# Nanobody replacements against a DUF2969 protein

The target is a DUF2969 domain-containing protein from Lactobacillaceae.

Target sequence: MLKITYLDGGIEKTKEYKNGDQFVAIQQLEVPDFEDYVKIVRVTEDNQELSLKDSTMYGLYNYLINK

Starting nanobody: EVQLVESGGGLVQPGGSLTLSCAASGSTSSIYLTAWYRQAPGKKRELVAGISSSGSTFYADSVKGRFTISRDNAKNSVYLQMNSLRAEDTAVYYCAVIGGGPRGPAHWGQGTLVTVSS

Predicted starting complex, target first:
Amino acid sequence: MLKITYLDGGIEKTKEYKNGDQFVAIQQLEVPDFEDYVKIVRVTEDNQELSLKDSTMYGLYNYLINK
Amino acid sequence: EVQLVESGGGLVQPGGSLTLSCAASGSTSSIYLTAWYRQAPGKKRELVAGISSSGSTFYADSVKGRFTISRDNAKNSVYLQMNSLRAEDTAVYYCAVIGGGPRGPAHWGQGTLVTVSS
């Protein structure tokens, strides 16, 4: 379970995925779930918080394909 | 460079089954993820299923329990077993590979048409 808390217009919202692989595959669509610049407040993978160097959807994507 | 060839599409009746294949060639050693997407006429492309290099899988809710993704590393191929097909499964199916490292877009196949109709 990948769970992302992100900012949408200054409001915290949450999105869940089966795993990080699903998120990566969805972000390859012409219309992905998120633009790259969207800010991440926190993200957990199987209830373990990830420490991102770049706290954006782009940063999360790169973290996941390189871990 | 990776090249992908999809095959296995065709015409099938509702409730029927098909197996799609995605054969990869070229620089396949850096593949992180192989996934199937589909695009119905007049609709946007959507994710169907994927399998990572570690063997982890995921499925879209609309196909869970009906579709199974698998991989044969000896053949550099990924398969999508589609069972209990419905009219709404009609689409061009694309496989794509996503490489490791900070990379640009996925590498896409040419697509294979699946038509589910009486």

Every structure and binding outcome here comes from computation rather than experiment.

## Mutant 1

Problem: The binder takes leucine in place of both Tyr32 (CDR1) and Ile98 (CDR3), and aspartate in place of Leu33 (CDR1). Tyr32 hydrogen-bonds to target Asp21, Leu33 rests against target Asp21 and Ala25, and Ile98 against target Val24 and Gln28. Is this a poorer predicted binder than the parent sequence, the best design so far?

Solution: Yes, far poorer. No reliable complex emerges, perhaps because the new aspartate repels target Asp21.

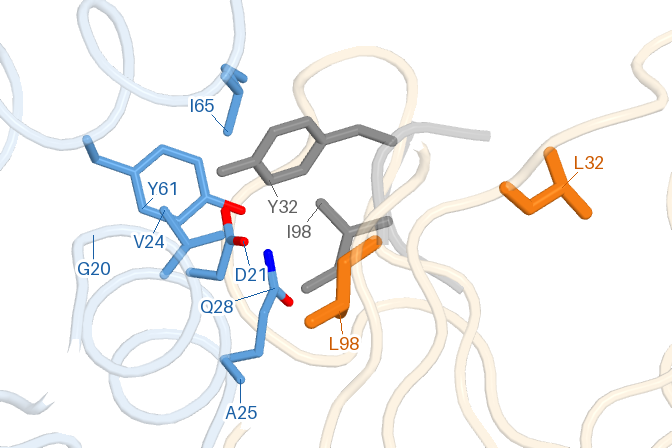
Leucines in place of Tyr32 and Ile98, overlaid on the parent pose near target Asp21, Val24 and Gln28, with old side chains gray, new ones orange and target residues blue. Here and below, any dashes link polar atoms that lie close in one sampled model; a bond that most other predictions lack is treated as absent in the text.

## Mutant 2

Problem: Binder Phe58 (CDR2) covers target Lys18, Asp21, Gln22 and Ala25. Does leucine in its place, with glycine in place of Tyr32 and asparagine in place of Leu33, reduce affinity?

Solution: Yes, predicted affinity falls sharply. The binder finds no settled position, plausibly because it loses so much nonpolar surface.

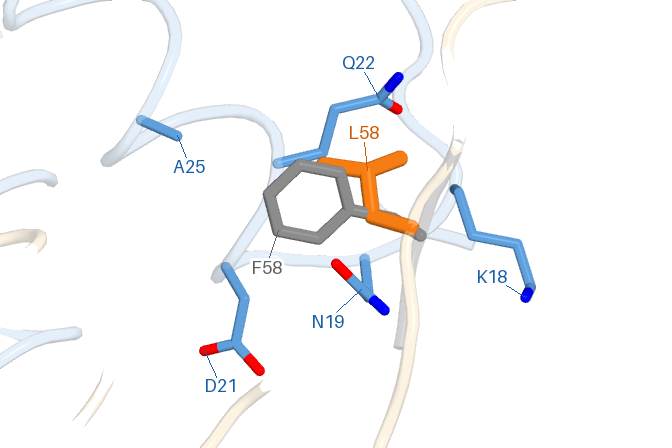
Leucine in place of Phe58, overlaid on the parent pose near target Gln22 and Ala25.

## Mutant 3

Problem: Binder Gly100 (CDR3) grazes target Ile65 and Asn66. Should arginine in its place go into affinity maturation?

Solution: It is optional; predicted binding seems unaffected, and the parent sequence stays. Arg100 hydrogen-bonds to the target's Ile65 backbone, and binder Ser52 to target Asp21, without evident benefit.

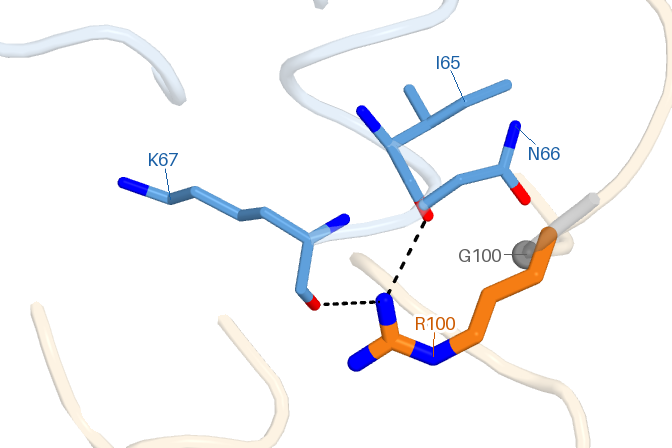
Arginine in place of Gly100, near target Ile65, Asn66 and Lys67.

## Mutant 4

Problem: Binder Ser52 (CDR2) brushes target Asp21. With leucine in its place, arginine in place of Tyr32 and isoleucine in place of Phe58, is binding stronger or weaker?

Solution: Much weaker, by prediction, with no dependable pose. Losing two aromatic rings may be responsible.

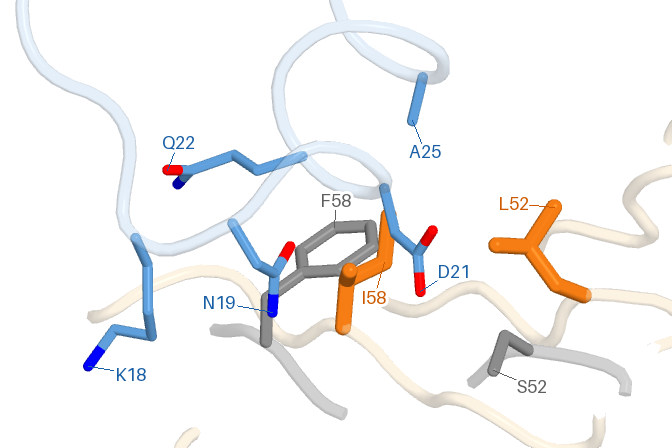
Isoleucine in place of Phe58 and leucine in place of Ser52, near target Asp21 and Gln22.

## Mutant 5

Problem: Besides bonding to target Asp21, binder Tyr32 lies against target Val24 and Ile65. Does leucine in its place, alone, make a poorer binder?

Solution: Yes, it is predicted to be poorer. Leu32 keeps only target Ile65, and binder Ser56 also loses its hydrogen bond to target Asp21. Tyrosine's reach and hydroxyl probably let it span polar and nonpolar surfaces.

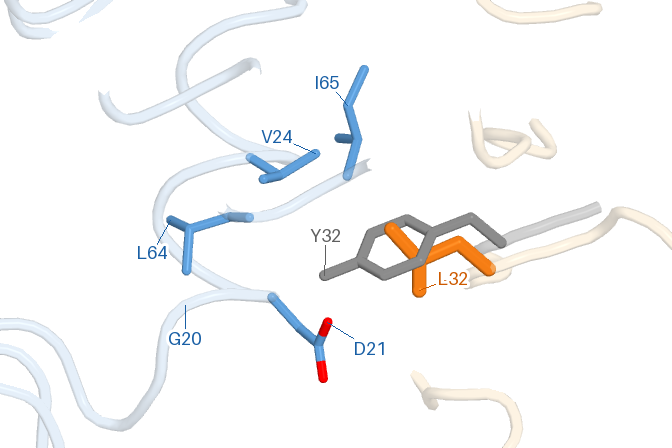
Leucine in place of Tyr32, near target Asp21, Val24 and Ile65.

## Mutant 6

Problem: Binder Ser56 (CDR2) hydrogen-bonds to target Asp21, and Pro102 (CDR3) skims target Ile65 and Asn66. Do histidines in place of Leu33 and Ser56, with glutamine in place of Pro102, reduce affinity?

Solution: Yes, computed affinity drops greatly. No convincing complex forms; histidine may be too polar for Leu33's site, though the replacements cannot be separated.

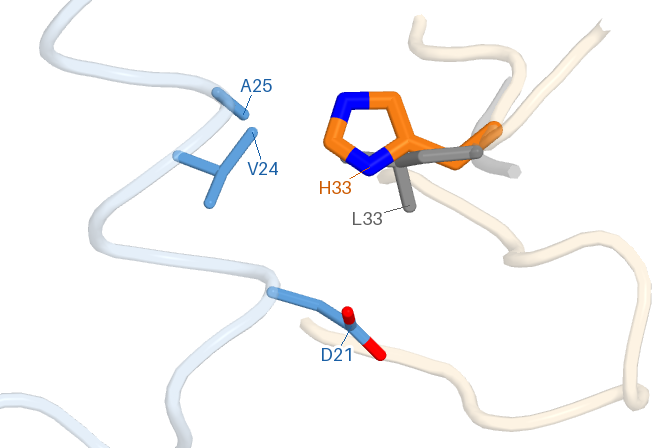
Histidine in place of Leu33, near target Asp21, Val24 and Ala25.

## Mutant 7

Problem: Binder Leu33, Phe58 and Ile98 line the target helix bearing Asp21 to Gln28. Should aspartate, arginine and leucine in their respective places go forward?

Solution: No; they seem to undermine predicted binding severely. The pose becomes uncertain, perhaps because charged groups replace hydrophobic packing.

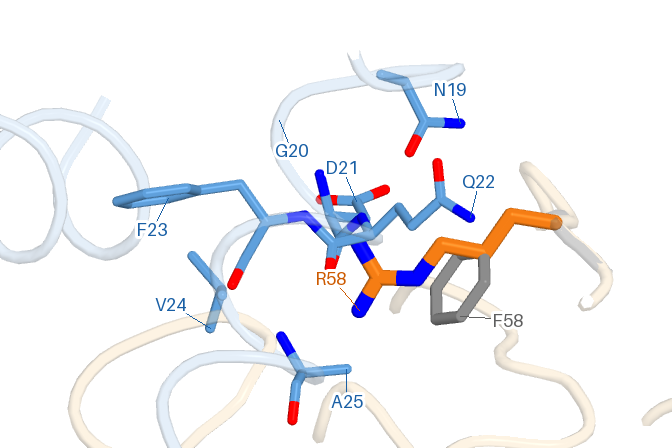
Arginine in place of Phe58, overlaid on the parent pose near target Asp21, Gln22 and Ala25.

## Mutant 8

Problem: The backbone of binder Thr57 (CDR2) hydrogen-bonds to target Asn19. With asparagine in its place, tyrosine in place of Leu33 and lysine in place of Ser56, is binding stronger or weaker?

Solution: Far weaker, as modelled. No trustworthy pose results; the larger side chains may crowd target Asp21.

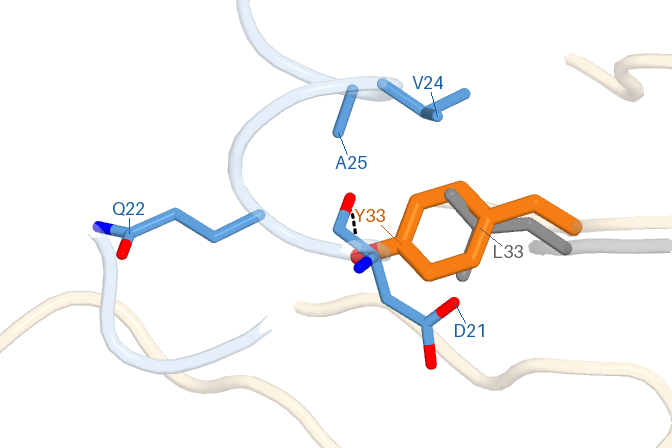
Tyrosine in place of Leu33, near target Asp21, Val24 and Ala25.

## Mutant 9

Problem: In CDR3, Gly101's backbone hydrogen-bonds to target Asn66, and Gly104 grazes target Gln28. Do asparagine in place of Gly101 and tyrosines in place of Phe58 and Gly104 make a poorer binder?

Solution: Yes, a far poorer one is predicted. Without a reliable complex, contacts cannot explain why.

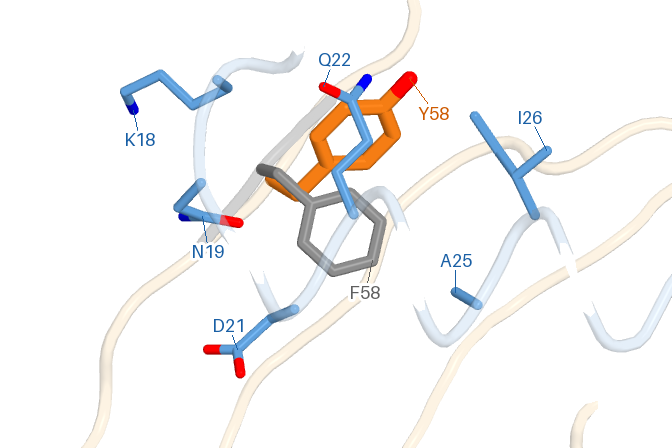
Tyrosine in place of Phe58, overlaid on the parent pose near target Gln22 and Ile26.

## Mutant 10

Problem: Binder Ala106 (CDR3) meets target Gln28 through packing and a backbone hydrogen bond. Does serine in its place, with histidine in place of Thr57 and arginine in place of Ile98, reduce affinity?

Solution: Yes, expected affinity decreases steeply, with no clear pose. Arginine may fit badly beside nonpolar target Val24.

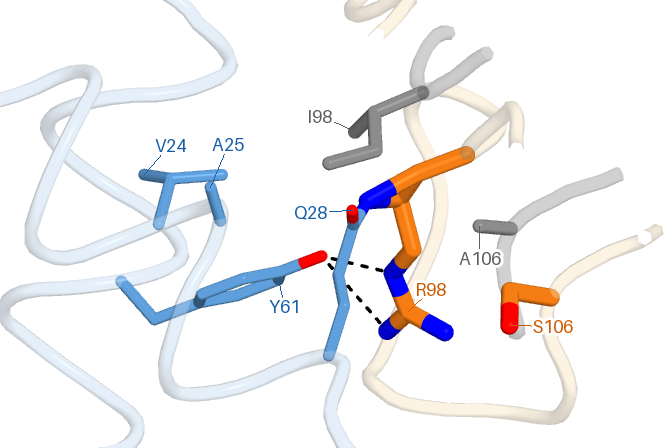
Arginine in place of Ile98 and serine in place of Ala106, near target Val24 and Gln28.

## Mutant 11

Problem: Binder Ile98 contacts target Val24 and Gln28, while Gly100 and Pro102 skim target Ile65 and Asn66. Should valine, arginine and aspartate in their respective places go forward?

Solution: Yes; they seem to boost predicted binding, and this becomes the parent sequence. Val98 keeps the packing, Arg100 hydrogen-bonds to the target backbone at Ile65 and Lys67, and Asp102 to target Tyr58 and Asn62. Binder Arg103 gains a backbone bond to target Asn62, and Ser52 a bond to target Asp21, though some packing elsewhere is lost. Since Arg100 alone changes little, the gain probably needs Asp102, Val98 or the combination.

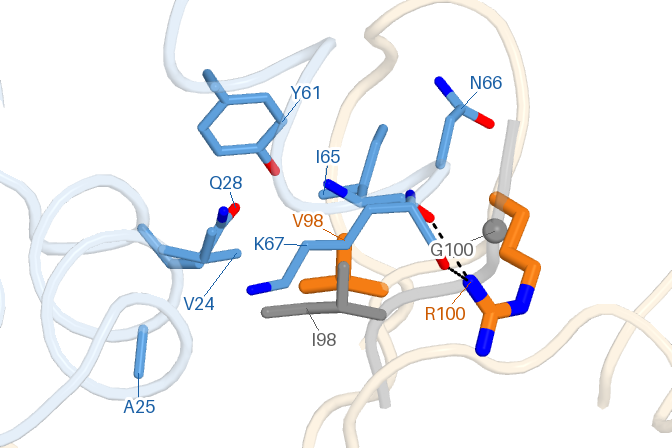
Valine in place of Ile98 and arginine in place of Gly100, near target Val24, Gln28, Ile65 and Lys67.

## Mutant 12

Problem: Binder Ala35 (CDR1) just reaches target Ala25. With arginine in its place, tyrosine in place of Phe58 and threonine in place of Asp102, is binding stronger or weaker?

Solution: Much weaker, by prediction, with no settled pose. Arginine may lack room, and threonine may forfeit Asp102's hydrogen bonds.

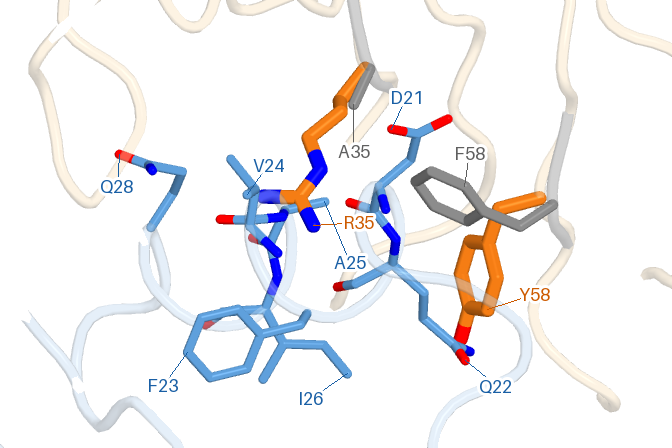
Tyrosine in place of Phe58 and arginine in place of Ala35, overlaid on the parent pose near target Gln22 and Ala25.

## Mutant 13

Problem: Binder Thr57 now bonds through its backbone to target Lys18. Does glutamate in its place, with valine in place of Phe58 and methionine in place of Arg100, make a poorer binder?

Solution: Yes, far poorer in the prediction. Glu57 and Met100 lose their predecessors' hydrogen bonds, and Val58 retains only target Gln22. The interface probably loosens at both CDR2 and CDR3.

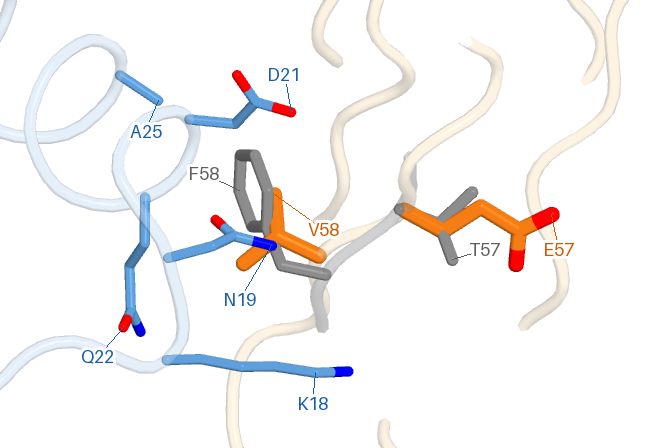
Valine in place of Phe58 and glutamate in place of Thr57, near target Lys18, Asn19 and Gln22.

## Mutant 14

Problem: Binder Leu33 now sits against target Val24 and Ala25. Does aspartate in its place, alone, reduce affinity?

Solution: Yes, predicted affinity plunges, and no credible complex remains. A carboxylate likely suits neither this nonpolar patch nor nearby target Asp21. This replacement could suffice to explain mutants 1 and 7.

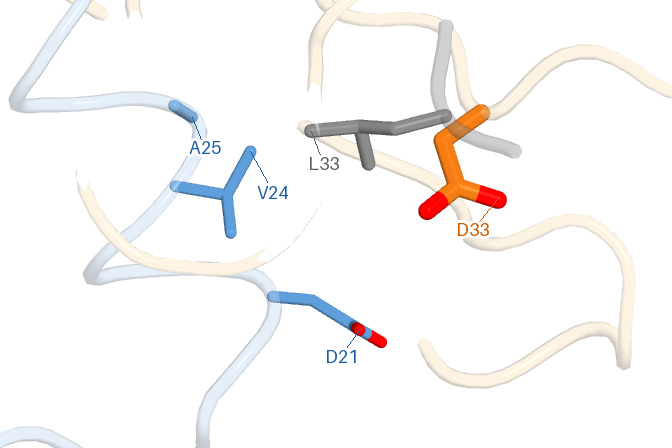
Aspartate in place of Leu33, overlaid on the parent pose near target Asp21, Val24 and Ala25.

## Mutant 15

Problem: Binder Arg103 (CDR3) forms a salt bridge with target Asp36 and lies against target Tyr58 and Tyr61; binder Pro105 has no lasting contact. Should tyrosine in place of Arg103, lysine in place of Pro105 and glycine in place of Arg100 go forward?

Solution: No; they seem to undermine modelled binding. Gly100 and Tyr103 make no stable contact, and Lys105 only brushes target Gln28 and Tyr61. Losing the salt bridge plausibly contributes.

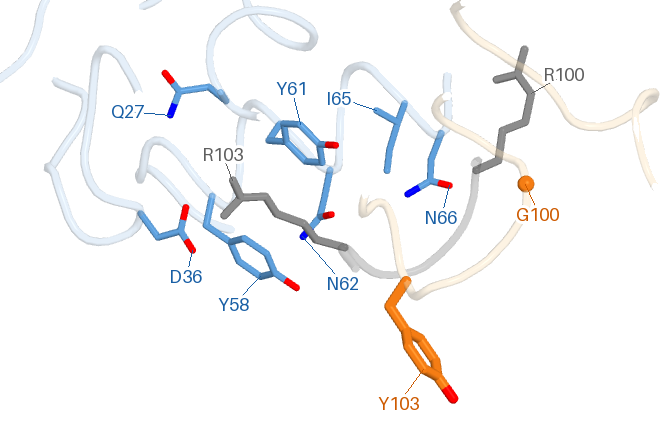
Tyrosine in place of Arg103 and glycine in place of Arg100, near target Asp36, Tyr61 and Ile65.

## Mutant 16

Problem: Binder Ser52 now hydrogen-bonds to target Asp21. With tyrosine in its place, is binding stronger or weaker?

Solution: Far weaker, as computed. The binder cannot be placed reliably, suggesting this site has no room for a ring.

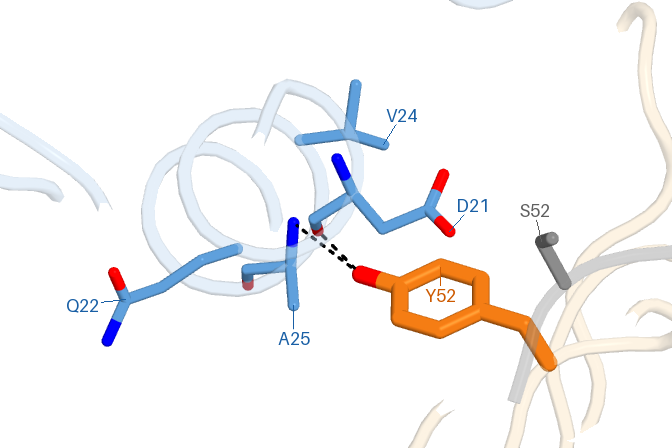
Tyrosine in place of Ser52, near target Asp21 and Ala25.

## Mutant 17

Problem: Binder Gly101 makes a backbone hydrogen bond to target Asn66. Does valine in its place make a poorer binder?

Solution: No, it is predicted to bind better and becomes the parent sequence. Val101 loses that bond and only grazes target Tyr61 and Ile65. Binder Leu33, Phe58 and Asp102 gain packing against target Asp21, Lys18 and Asn62 respectively, while other contacts lapse. The contacts do not clearly explain the gain; valine may stiffen the loop.

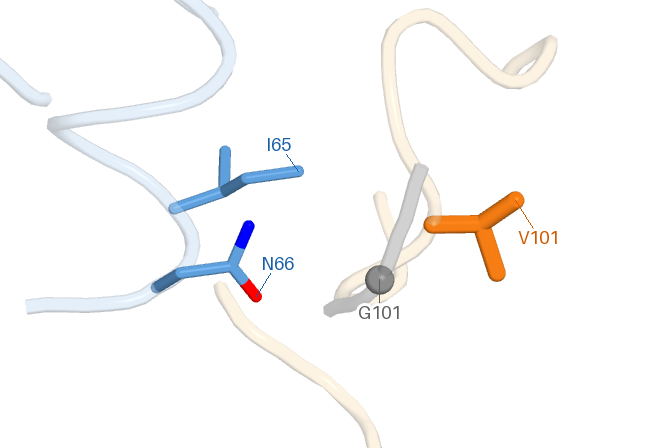
Valine in place of Gly101, near target Ile65 and Asn66.

## Mutant 18

Problem: Binder Arg103 now engages target Gln27 as well as Asp36, Tyr58, Tyr61 and Asn62. Does leucine in its place reduce affinity?

Solution: Yes, predicted affinity decreases sharply. Leu103 holds no persistent contact, and binder Tyr32, Leu33 and Asp102 lose some packing. Like tyrosine earlier, leucine lacks the positive charge that probably anchors this loop to target Asp36.

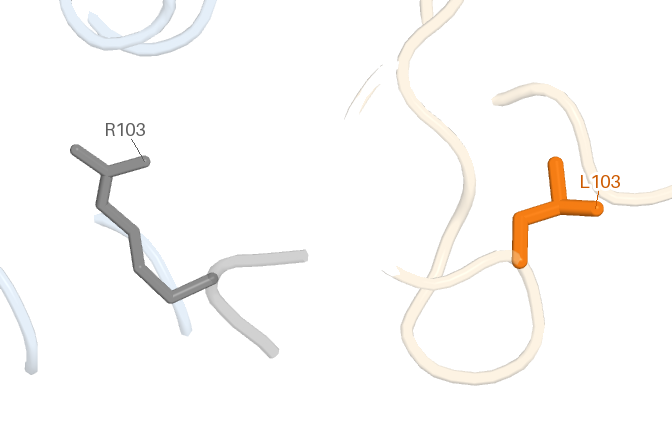
Leucine in place of Arg103, with the parent overlaid on the new pose and no target residue close enough to draw.

## What the predictions favor

The best design is mutant 17, carrying Val98, Arg100, Val101 and Asp102. It is predicted to bind far better than the start, with moderate confidence in its interface.

Final sequence: EVQLVESGGGLVQPGGSLTLSCAASGSTSSIYLTAWYRQAPGKKRELVAGISSSGSTFYADSVKGRFTISRDNAKNSVYLQMNSLRAEDTAVYYCAVVGRVDRGPAHWGQGTLVTVSS

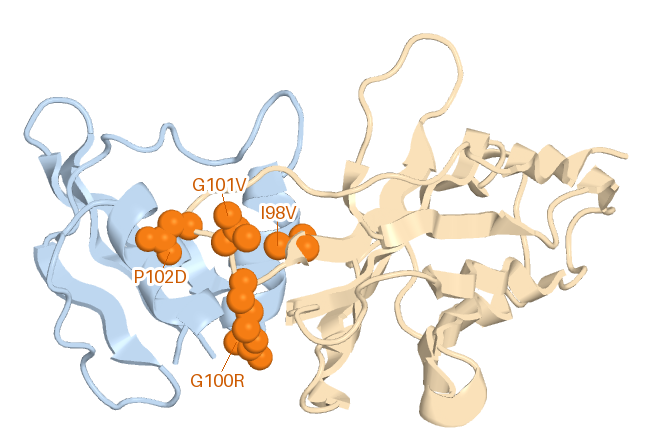
The final complex, with the target pale blue, the binder pale orange and side chains differing from the start as orange spheres.

Along the target helix bearing Asp21, Val24 and Ala25, the predictions favor a hydrogen-bonding aromatic at binder position 32, a nonpolar leucine at 33 and a small polar residue at 52. Phe58 also looks worth keeping, though it is never replaced alone. Framework Tyr37, Arg45 and Leu47 add packing around target Ala25, Ile26 and Leu29.

In CDR3, they favor a long, positive Arg103 facing target Asp36, and valine over glycine at 101. Val98, Arg100 and Asp102 are supported as a set, supplying packing at target Gln28 and hydrogen bonds near the target's C-terminus.

They disfavor negative charge at binder position 33, bulk at 52, leucine at 32 and uncharged replacements for Arg103.